# Designing an antibody against an EfeO-type cupredoxin-like domain

The starting design is an antibody Fv whose heavy chain (HC) and light chain (LC) sit against loops and a short helix of an EfeO-type cupredoxin-like domain-containing protein from Candidatus Nomurabacteria. All structures and binding outcomes here are computed, with nothing measured in the laboratory.

Target: MSAGTENTSGSPTVADAPSTIKEFTITSKNFSFTPALITVKKGERVKITFENSAGFHDFKIDEYGLATKKTQSPTTEVLEFTADKVGSFEYYCSVGSHRATGMKGTLKVTE

Starting design: VH: EVQLVQSGAEVKKPGASVKVSCKASGYTFTNSLIHWVRQAPGQGLEWMGRIIIKDGDTNYAQKFQGRVTMTRDTSISTAYMELSRLRSDDTAVYYCARETADYWGQGTLVTVSS VL: QSVLTQPPSVSEAPRQRVTISCSGSSSLGEDNLVHWYQQLPGKAPKLLIYYNRDRGAGVSDRFSGSKSGTSASLAISGLQSEDEADYYCAAEDISGKTFVFGGGTKLTVL

This is the structural model for those sequences.
């Protein structure tokens, strides 16, 4: 069922193939993000699907220059990046006082 | 069962100060903010300011800048609003409200009369 | 100057629909979020609508909110006598630093 068109397995191996893509869906509702922690390794390509399921929110990670639009639910926006900085970085909603009252999570990038 | 319970009514003379308390229960007080809103008799709602509970950061309405101080004591889940140099037009019911003002205290009547 | 203008009063017959307007050129726009509150006589206000159109907990779907340009509206359908109250719009700056109420609208159900 899923084997037909999902990849080009007969092609030459390419280093840019997304064998290390990490995909996460981060959902906002009740003034919170779920999950509140995502972990990747340095060098991995990361795809974050921000799903605003209730409220008025955005999703930002300052250290990676990532930001969605501020939107009224329901909306979906995708951010893609390479995790090239090791450390723990806060992702947060910048709407109102949401960050200050706990609407945040952690992107952890390990060696 | 979020509750905000305020201190009782007060009568003050012009020039005095008043400090109204707002005790929170039923939720994580430190992950919140508290607004202070007043309503003079027969009048509308007037936002005075808000305090972010975790770090005590405040923003005041321009009208009250220099006369209002908002504080909190996280050990007893209580927020405070102090208004100084009272005058008769400060007579109002003073409310605390959390977050999007989704829960309100019962109100505290402050009467300023000579 | 951040001023939200509401009509001082509106009235409508039972079972009908009423709309309460809220406008403010500097207080409403892309950088503001609108909330609506109901205040019954002698009571603290109660949240009806937050973030332009989201209903507060336990609020009937007879209440709806909308925002367009520098205007916002609260609509109440199926009017009942218990809907007689004062209604306030409020605008919250999107950075969370300022909050302002409209002057309030007295709703009478005839």
């Amino acid at each position: 069922m899923s084997a037909g068109t999902e990849n080009t397995s007969g092609s030459p191996t390419v280093a840019d193939a997304p064998s290390t893509i990490k995909e996460f869906t981060i959902t906002s509702k009740n003034f919170s993000f779920t999950p509140a922690l995502i972990t990747v390794k340095k060098g991995e390509r990361v795809k974050i699907t921000f799903e605003n399921s209730a409220g008025f929110h955005d999703f930002k990670i300052d250290e990676y220059g990532l930001a969605t639009k501020k939107t009224q639910s329901p909306t979906t926006e995708v951010l893609e990046f390479t995790a090239d900085k090791v450390g723990s970085f806060e992702y947060y909603c910048s709407v109102g006082s949401h960050r200050a009252t706990g609407m945040k999570g952690t992107l952890k990038v390990t060696e | 069962e979020v509750q905000l319970v305020q201190s009782g009514a007060e009568v003050k003379k012009p020039g005095a100060s008043v400090k109204v308390s707002c005790k929170a229960s039923g939720y994580t007080f430190t992950n919140s903010l508290i607004h202070w809103v007043r309503q003079a008799p027969g009048q509308g709602l007037e936002w005075m300011g808000r305090i972010i509970i975790k770090d005590g950061d405040t923003n005041y309405a321009q009208k009250f800048q220099g006369r209002v101080t908002m504080t909190r004591d996280t050990s007893i889940s209580t927020a405070y609003m102090e208004l100084s140099r009272l005058r008769s037009d400060d007579t109002a019911v003073y409310y605390c409200a959390r977050e999007t003002a989704d829960y309100w205290g019962q109100g505290t009547l402050v009467t300023v009369s000579s | 100057q951040s001023v939200l203008t509401q009509p001082p009063s509106v009235s409508e017959a039972p079972r009908q629909r009423v709309t309460i307007s809220c406008s403010g050129s500097s207080s409403l726009g892309e950088d503001n979020l609108v909330h609506w509150y109901q205040q019954l006589p002698g009571k603290a206000p109660k949240l009806l609508i937050y973030y332009n159109r989201d209903r507060g907990a336990g609020v009937s779907d007879r209440f709806s909110g909308s925002k367009s340009g520098t205007s916002a509206s609260l609509a109440i359908s199926g009017l009942q006598s218990e809907d007689e109250a004062d209604y306030y719009c409020a605008a919250e700056d999107i950075s969370g630093k300022t909050f302002v109420f409209g002057g309030g609208t007295k709703l009478t159900v005839l």

Numbering is sequential along each chain, and residues without an HC or LC label belong to the target. LC Y51 nestles against F31, F56 and H98, hydrogen-bonding to H98 and, through backbone, to Q72. LC L33 and LC I94 also meet F56, while HC L33 and HC I52 rest on the helix at T101 and A100. Each mutant is made from, and compared with, the best design so far, called the parent.

## Mutant 1

What happens with LC L33→I, Y51→W and D93→E?

Result: The mutant ranks far lower and has no reliable pose. LC L33 and Y51 share the target's F56 ring, so a differently branched chain and a bulkier indole may fit poorly there. LC D93, in CDR-L3, has no steady contact to lose.

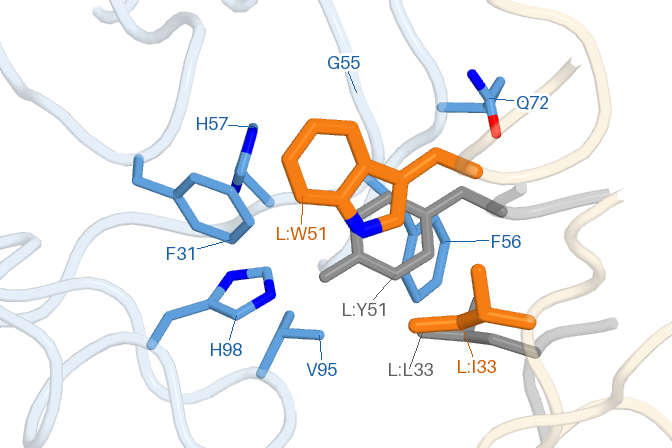
LC Y51→W and L33→I beside target F31, F56 and H98, with old side chains gray, new ones orange and target residues blue. Here and below, any dashes link polar atoms that lie close in one sampled model; the text goes by what most predictions agree on, which may be fewer bonds.

## Mutant 2

How do HC L33→I and I52→R fare?

Result: The calculation strongly disfavors them. HC residue 33 shifts from T101 to S97, and the arginine only grazes S97 and A100, where isoleucine packs on A100. A long, charged side chain probably suits that small nonpolar spot poorly.

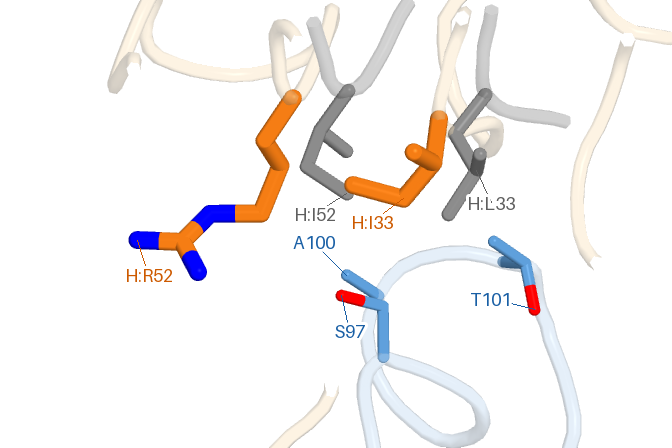
HC L33→I and I52→R near target S97, A100 and T101.

## Mutant 3

What follows from LC R53→Y, D54→Y and G96→D?

Result: This mutant comes out far behind in the prediction, with its placement uncertain. In the parent's CDR-L2, LC R53 and D54 hydrogen-bond to the backbone of S73 and G55, which tyrosines may be unable to reproduce. The aspartate also adds charge near target G96 and S97.

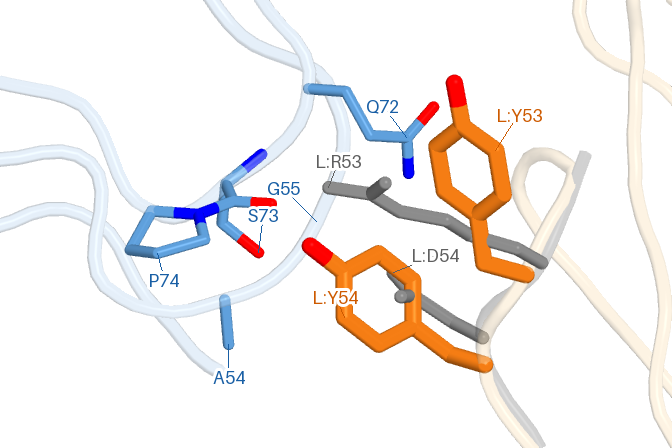
LC D54→Y and R53→Y, laid onto the parent's pose, near target G55, Q72 and S73.

## Mutant 4

What do HC S32→T and LC Y51→F do?

Result: The pair ranks far lower, and no dependable pose emerges. Phenylalanine keeps the ring but lacks the hydroxyl, presumably forfeiting the hydrogen bond to H98. HC S32 only brushes T101, making the tyrosine the likelier cause, though neither mutation is tested alone.

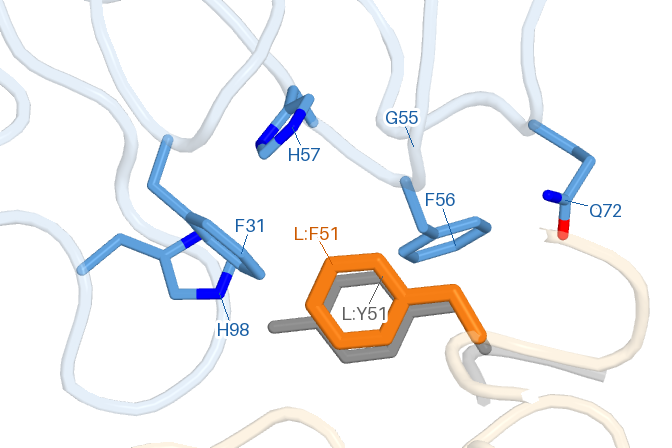
LC Y51→F among target F31, F56 and H98.

## Mutant 5

How do HC E99→Q, HC T100→P and LC Y50→N compare with the parent?

Result: They come out ahead in the prediction and are carried forward. In CDR-H3, proline packs on F31 and T101, where threonine merely skims F31; its rigid, nonpolar ring plausibly suits the aromatic surface. The framework residue LC 50 largely gives up F31, and HC 99 stays marginal at T101. LC D54 gains packing on G55.

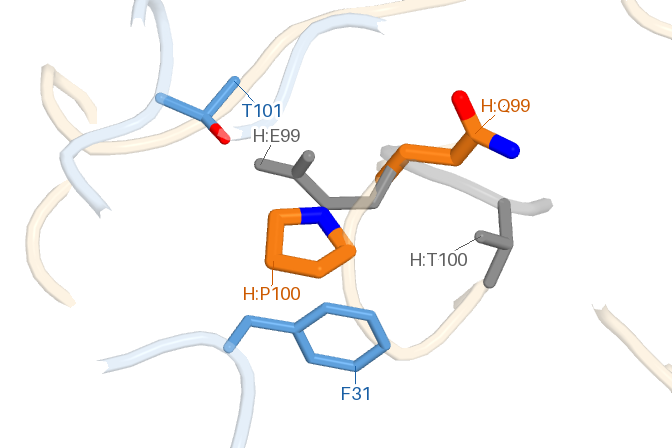
HC T100→P and E99→Q near target F31 and T101, with the parent laid onto the mutant's pose.

## Mutant 6

What is the effect of LC L33→F and Y51→L?

Result: The mutant ranks lower. The phenylalanine keeps F56 and adds V95. The leucine packs on F31 and G55 and retains the backbone bond to Q72, but loses F56 and H98, suggesting that nonpolar bulk cannot replace tyrosine. The backbone bond between LC G96 and S97 also disappears.

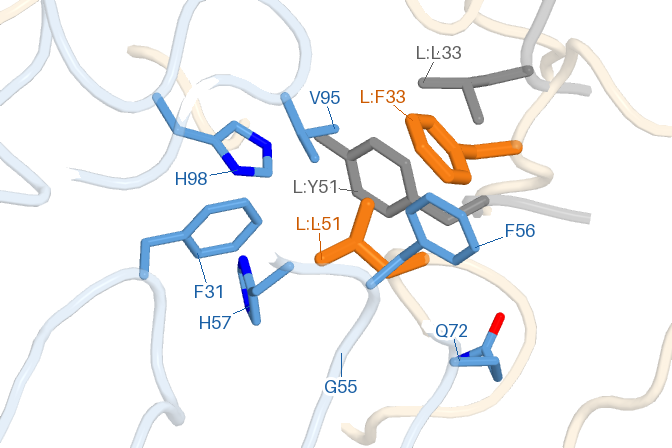
LC Y51→L and L33→F near target F31, F56, V95 and H98.

## Mutant 7

Where do HC Q99→T, LC E92→T and LC I94→Y leave the design?

Result: It falls far behind in the prediction and lacks a trustworthy pose. The parent's LC I94 lies on K70 and pairs its backbone with target G96, an arrangement a large ring could disturb. The other two positions have only glancing contacts.

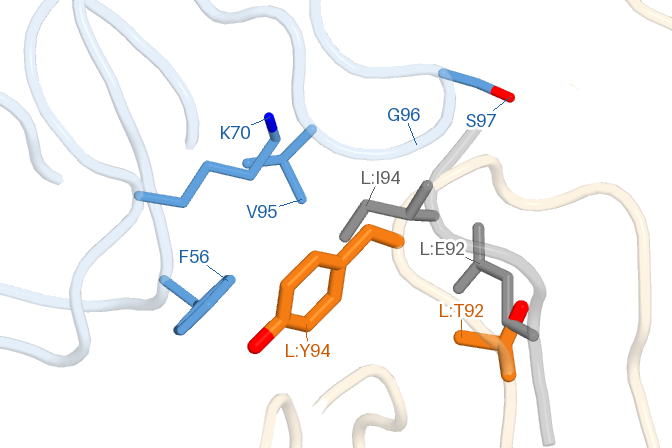
LC I94→Y and E92→T near target K70, G96 and S97.

## Mutant 8

What comes of HC P100→S and A101→M?

Result: The calculation disfavors the pair. Serine only brushes F31, where proline packs on both F31 and T101, and methionine finds no steady partner in place of alanine's light touch on F31. Lost packing probably outweighs a new hydrogen bond from LC D54 to Q72.

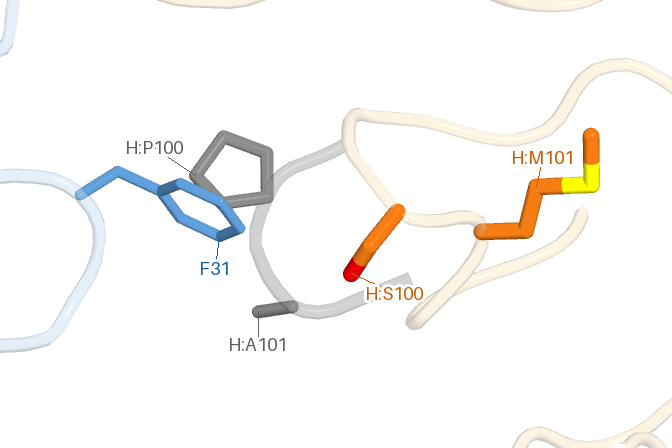
HC P100→S and A101→M beside target F31, with the parent laid onto the mutant's pose.

## Mutant 9

How does the design respond to HC L33→F and LC R53→G?

Result: It ranks far lower, with no clear placement on the target. Phenylalanine may fit poorly where leucine meets T101, and glycine removes the side chain lying along Q72. Either could be responsible.

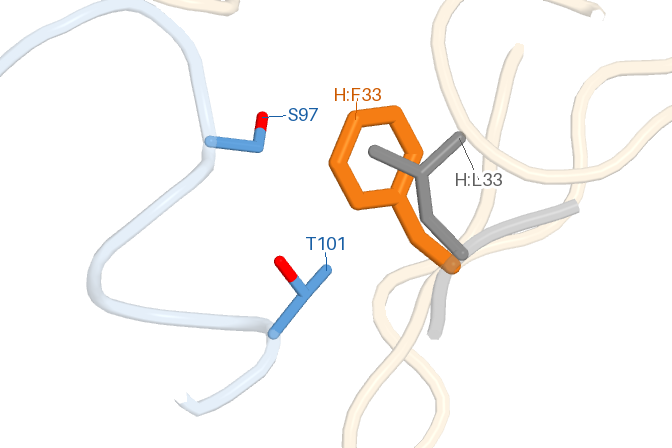
HC L33→F, laid onto the parent's pose, near target S97 and T101.

## Mutant 10

What about HC L33→M and LC D54→E?

Result: The mutant comes out behind in the prediction. Glutamate still packs on G55, but methionine trades T101 for S97, as isoleucine does in mutant 2. Leucine's shape may be what keeps this position seated on the helix.

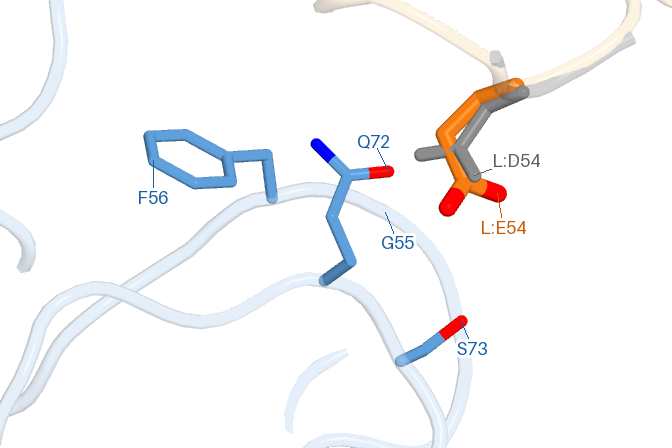
LC D54→E near target G55, Q72 and S73.

## Mutant 11

What do HC N31→F and LC G96→E bring?

Result: This combination ranks lower. Like the asparagine, the phenylalanine in CDR-H1 hardly reaches T101. The glutamate loses glycine's backbone bond to S97, and LC I94 loses its backbone pairing with target G96 despite new packing there and on V95. These close backbone approaches may need glycine's small size.

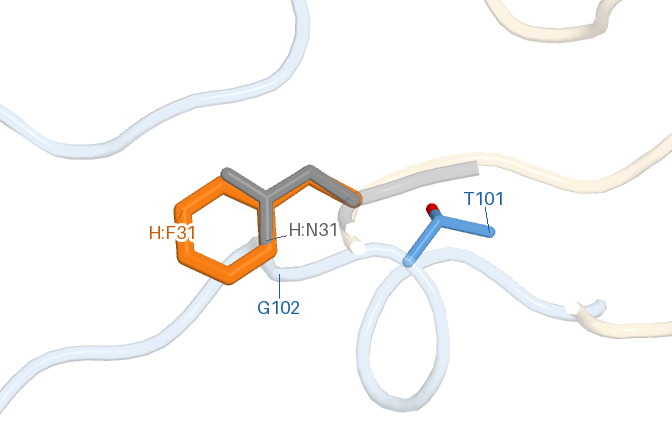
HC N31→F near target T101 and G102.

## Mutant 12

How do HC L33→N, D55→S and P100→F fare together with LC I94→E?

Result: They are strongly disfavored by the calculation. The asparagine keeps T101 and adds a hydrogen bond to S97, while HC 55 remains out of contact. However, phenylalanine loses proline's packing on F31 and T101. Glutamate keeps the backbone pairing with target G96 but leaves K70, despite their opposite charges. Lost nonpolar contact is a plausible cause.

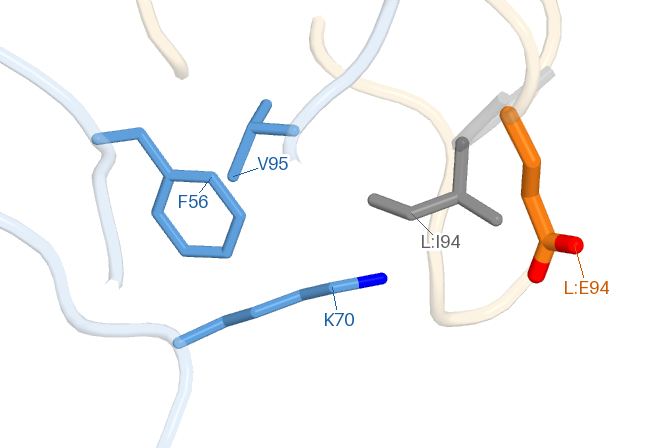
LC I94→E near target F56, K70 and V95.

## Mutant 13

What happens with HC L33→I, LC S95→I and LC G96→E?

Result: The prediction puts this mutant far behind, with its pose unresolved. Two of these mutations appear in earlier mutants that lose the T101 packing or the S97 backbone bond, and those effects may combine here. The parent's LC S95 only skims the target.

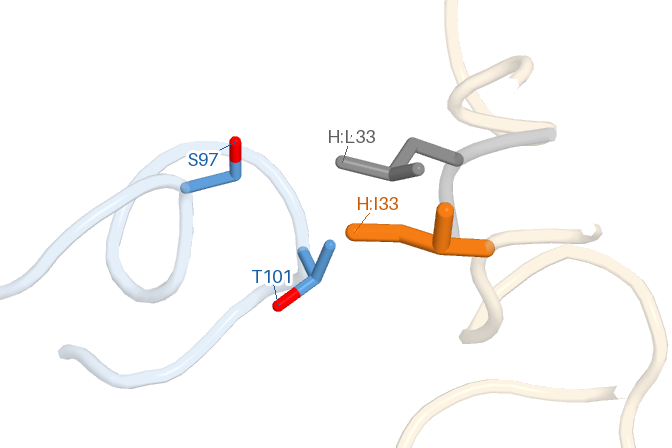
HC L33→I near target S97 and T101.

## Mutant 14

What is the effect of HC Q99→D and A101→H?

Result: The calculation favors the pair, and this mutant becomes the parent. Histidine packs on N30 and F31, where alanine scarcely reaches F31. Its flat, polar ring may suit that amide and aromatic pair better than the flexible methionine of mutant 8. HC 99 still only grazes T101.

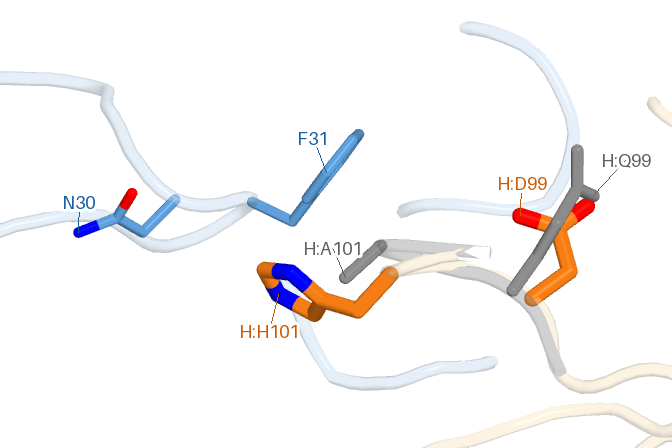
HC A101→H and Q99→D near target N30 and F31.

## Mutant 15

What follows from HC I53→M with LC G29→P, N32→F and S95→H?

Result: The mutant ranks higher, and all four mutations are kept. The first three positions have no steady target contact before or after, and histidine, like serine, only brushes target G96 and S97. These contacts do not explain the gain.

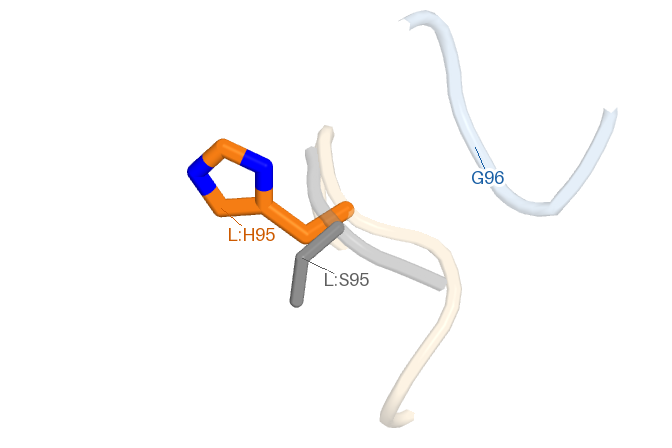
LC S95→H near target G96.

## What this target wants from a binder

Mutant 15 is the best design overall. It ranks far higher than the start and has a confidently predicted interface.

Final design: VH: EVQLVQSGAEVKKPGASVKVSCKASGYTFTNSLIHWVRQAPGQGLEWMGRIIMKDGDTNYAQKFQGRVTMTRDTSISTAYMELSRLRSDDTAVYYCARDPHDYWGQGTLVTVSS VL: QSVLTQPPSVSEAPRQRVTISCSGSSSLPEDFLVHWYQQLPGKAPKLLINYNRDRGAGVSDRFSGSKSGTSASLAISGLQSEDEADYYCAAEDIHGKTFVFGGGTKLTVL

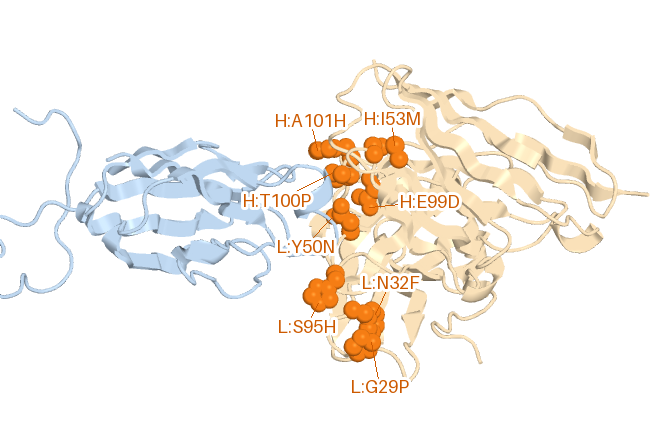
The final complex, with the target pale blue, the binder pale orange and side chains that differ from the start as orange spheres.

The predictions favor tyrosine at LC 51, offering a ring to F31 and F56 and a hydrogen bond to H98. They favor proline at HC 100 and histidine at HC 101, compact rings that cover F31 and reach T101 and N30, respectively.

Around this center, they favor aliphatic side chains: HC L33 on T101, HC I52 on A100, LC L33 on F56 and LC I94 on K70. Polar LC R53 and D54 bond to the backbone of S73 and G55, while glycine at LC 96 allows a close approach to S97.

The calculation disfavors every mutant that replaces LC Y51 or HC L33, puts an acidic residue at LC 96, or puts tyrosine or glutamate at LC 94. Because mutations always come in groups, these preferences for single positions remain inferences.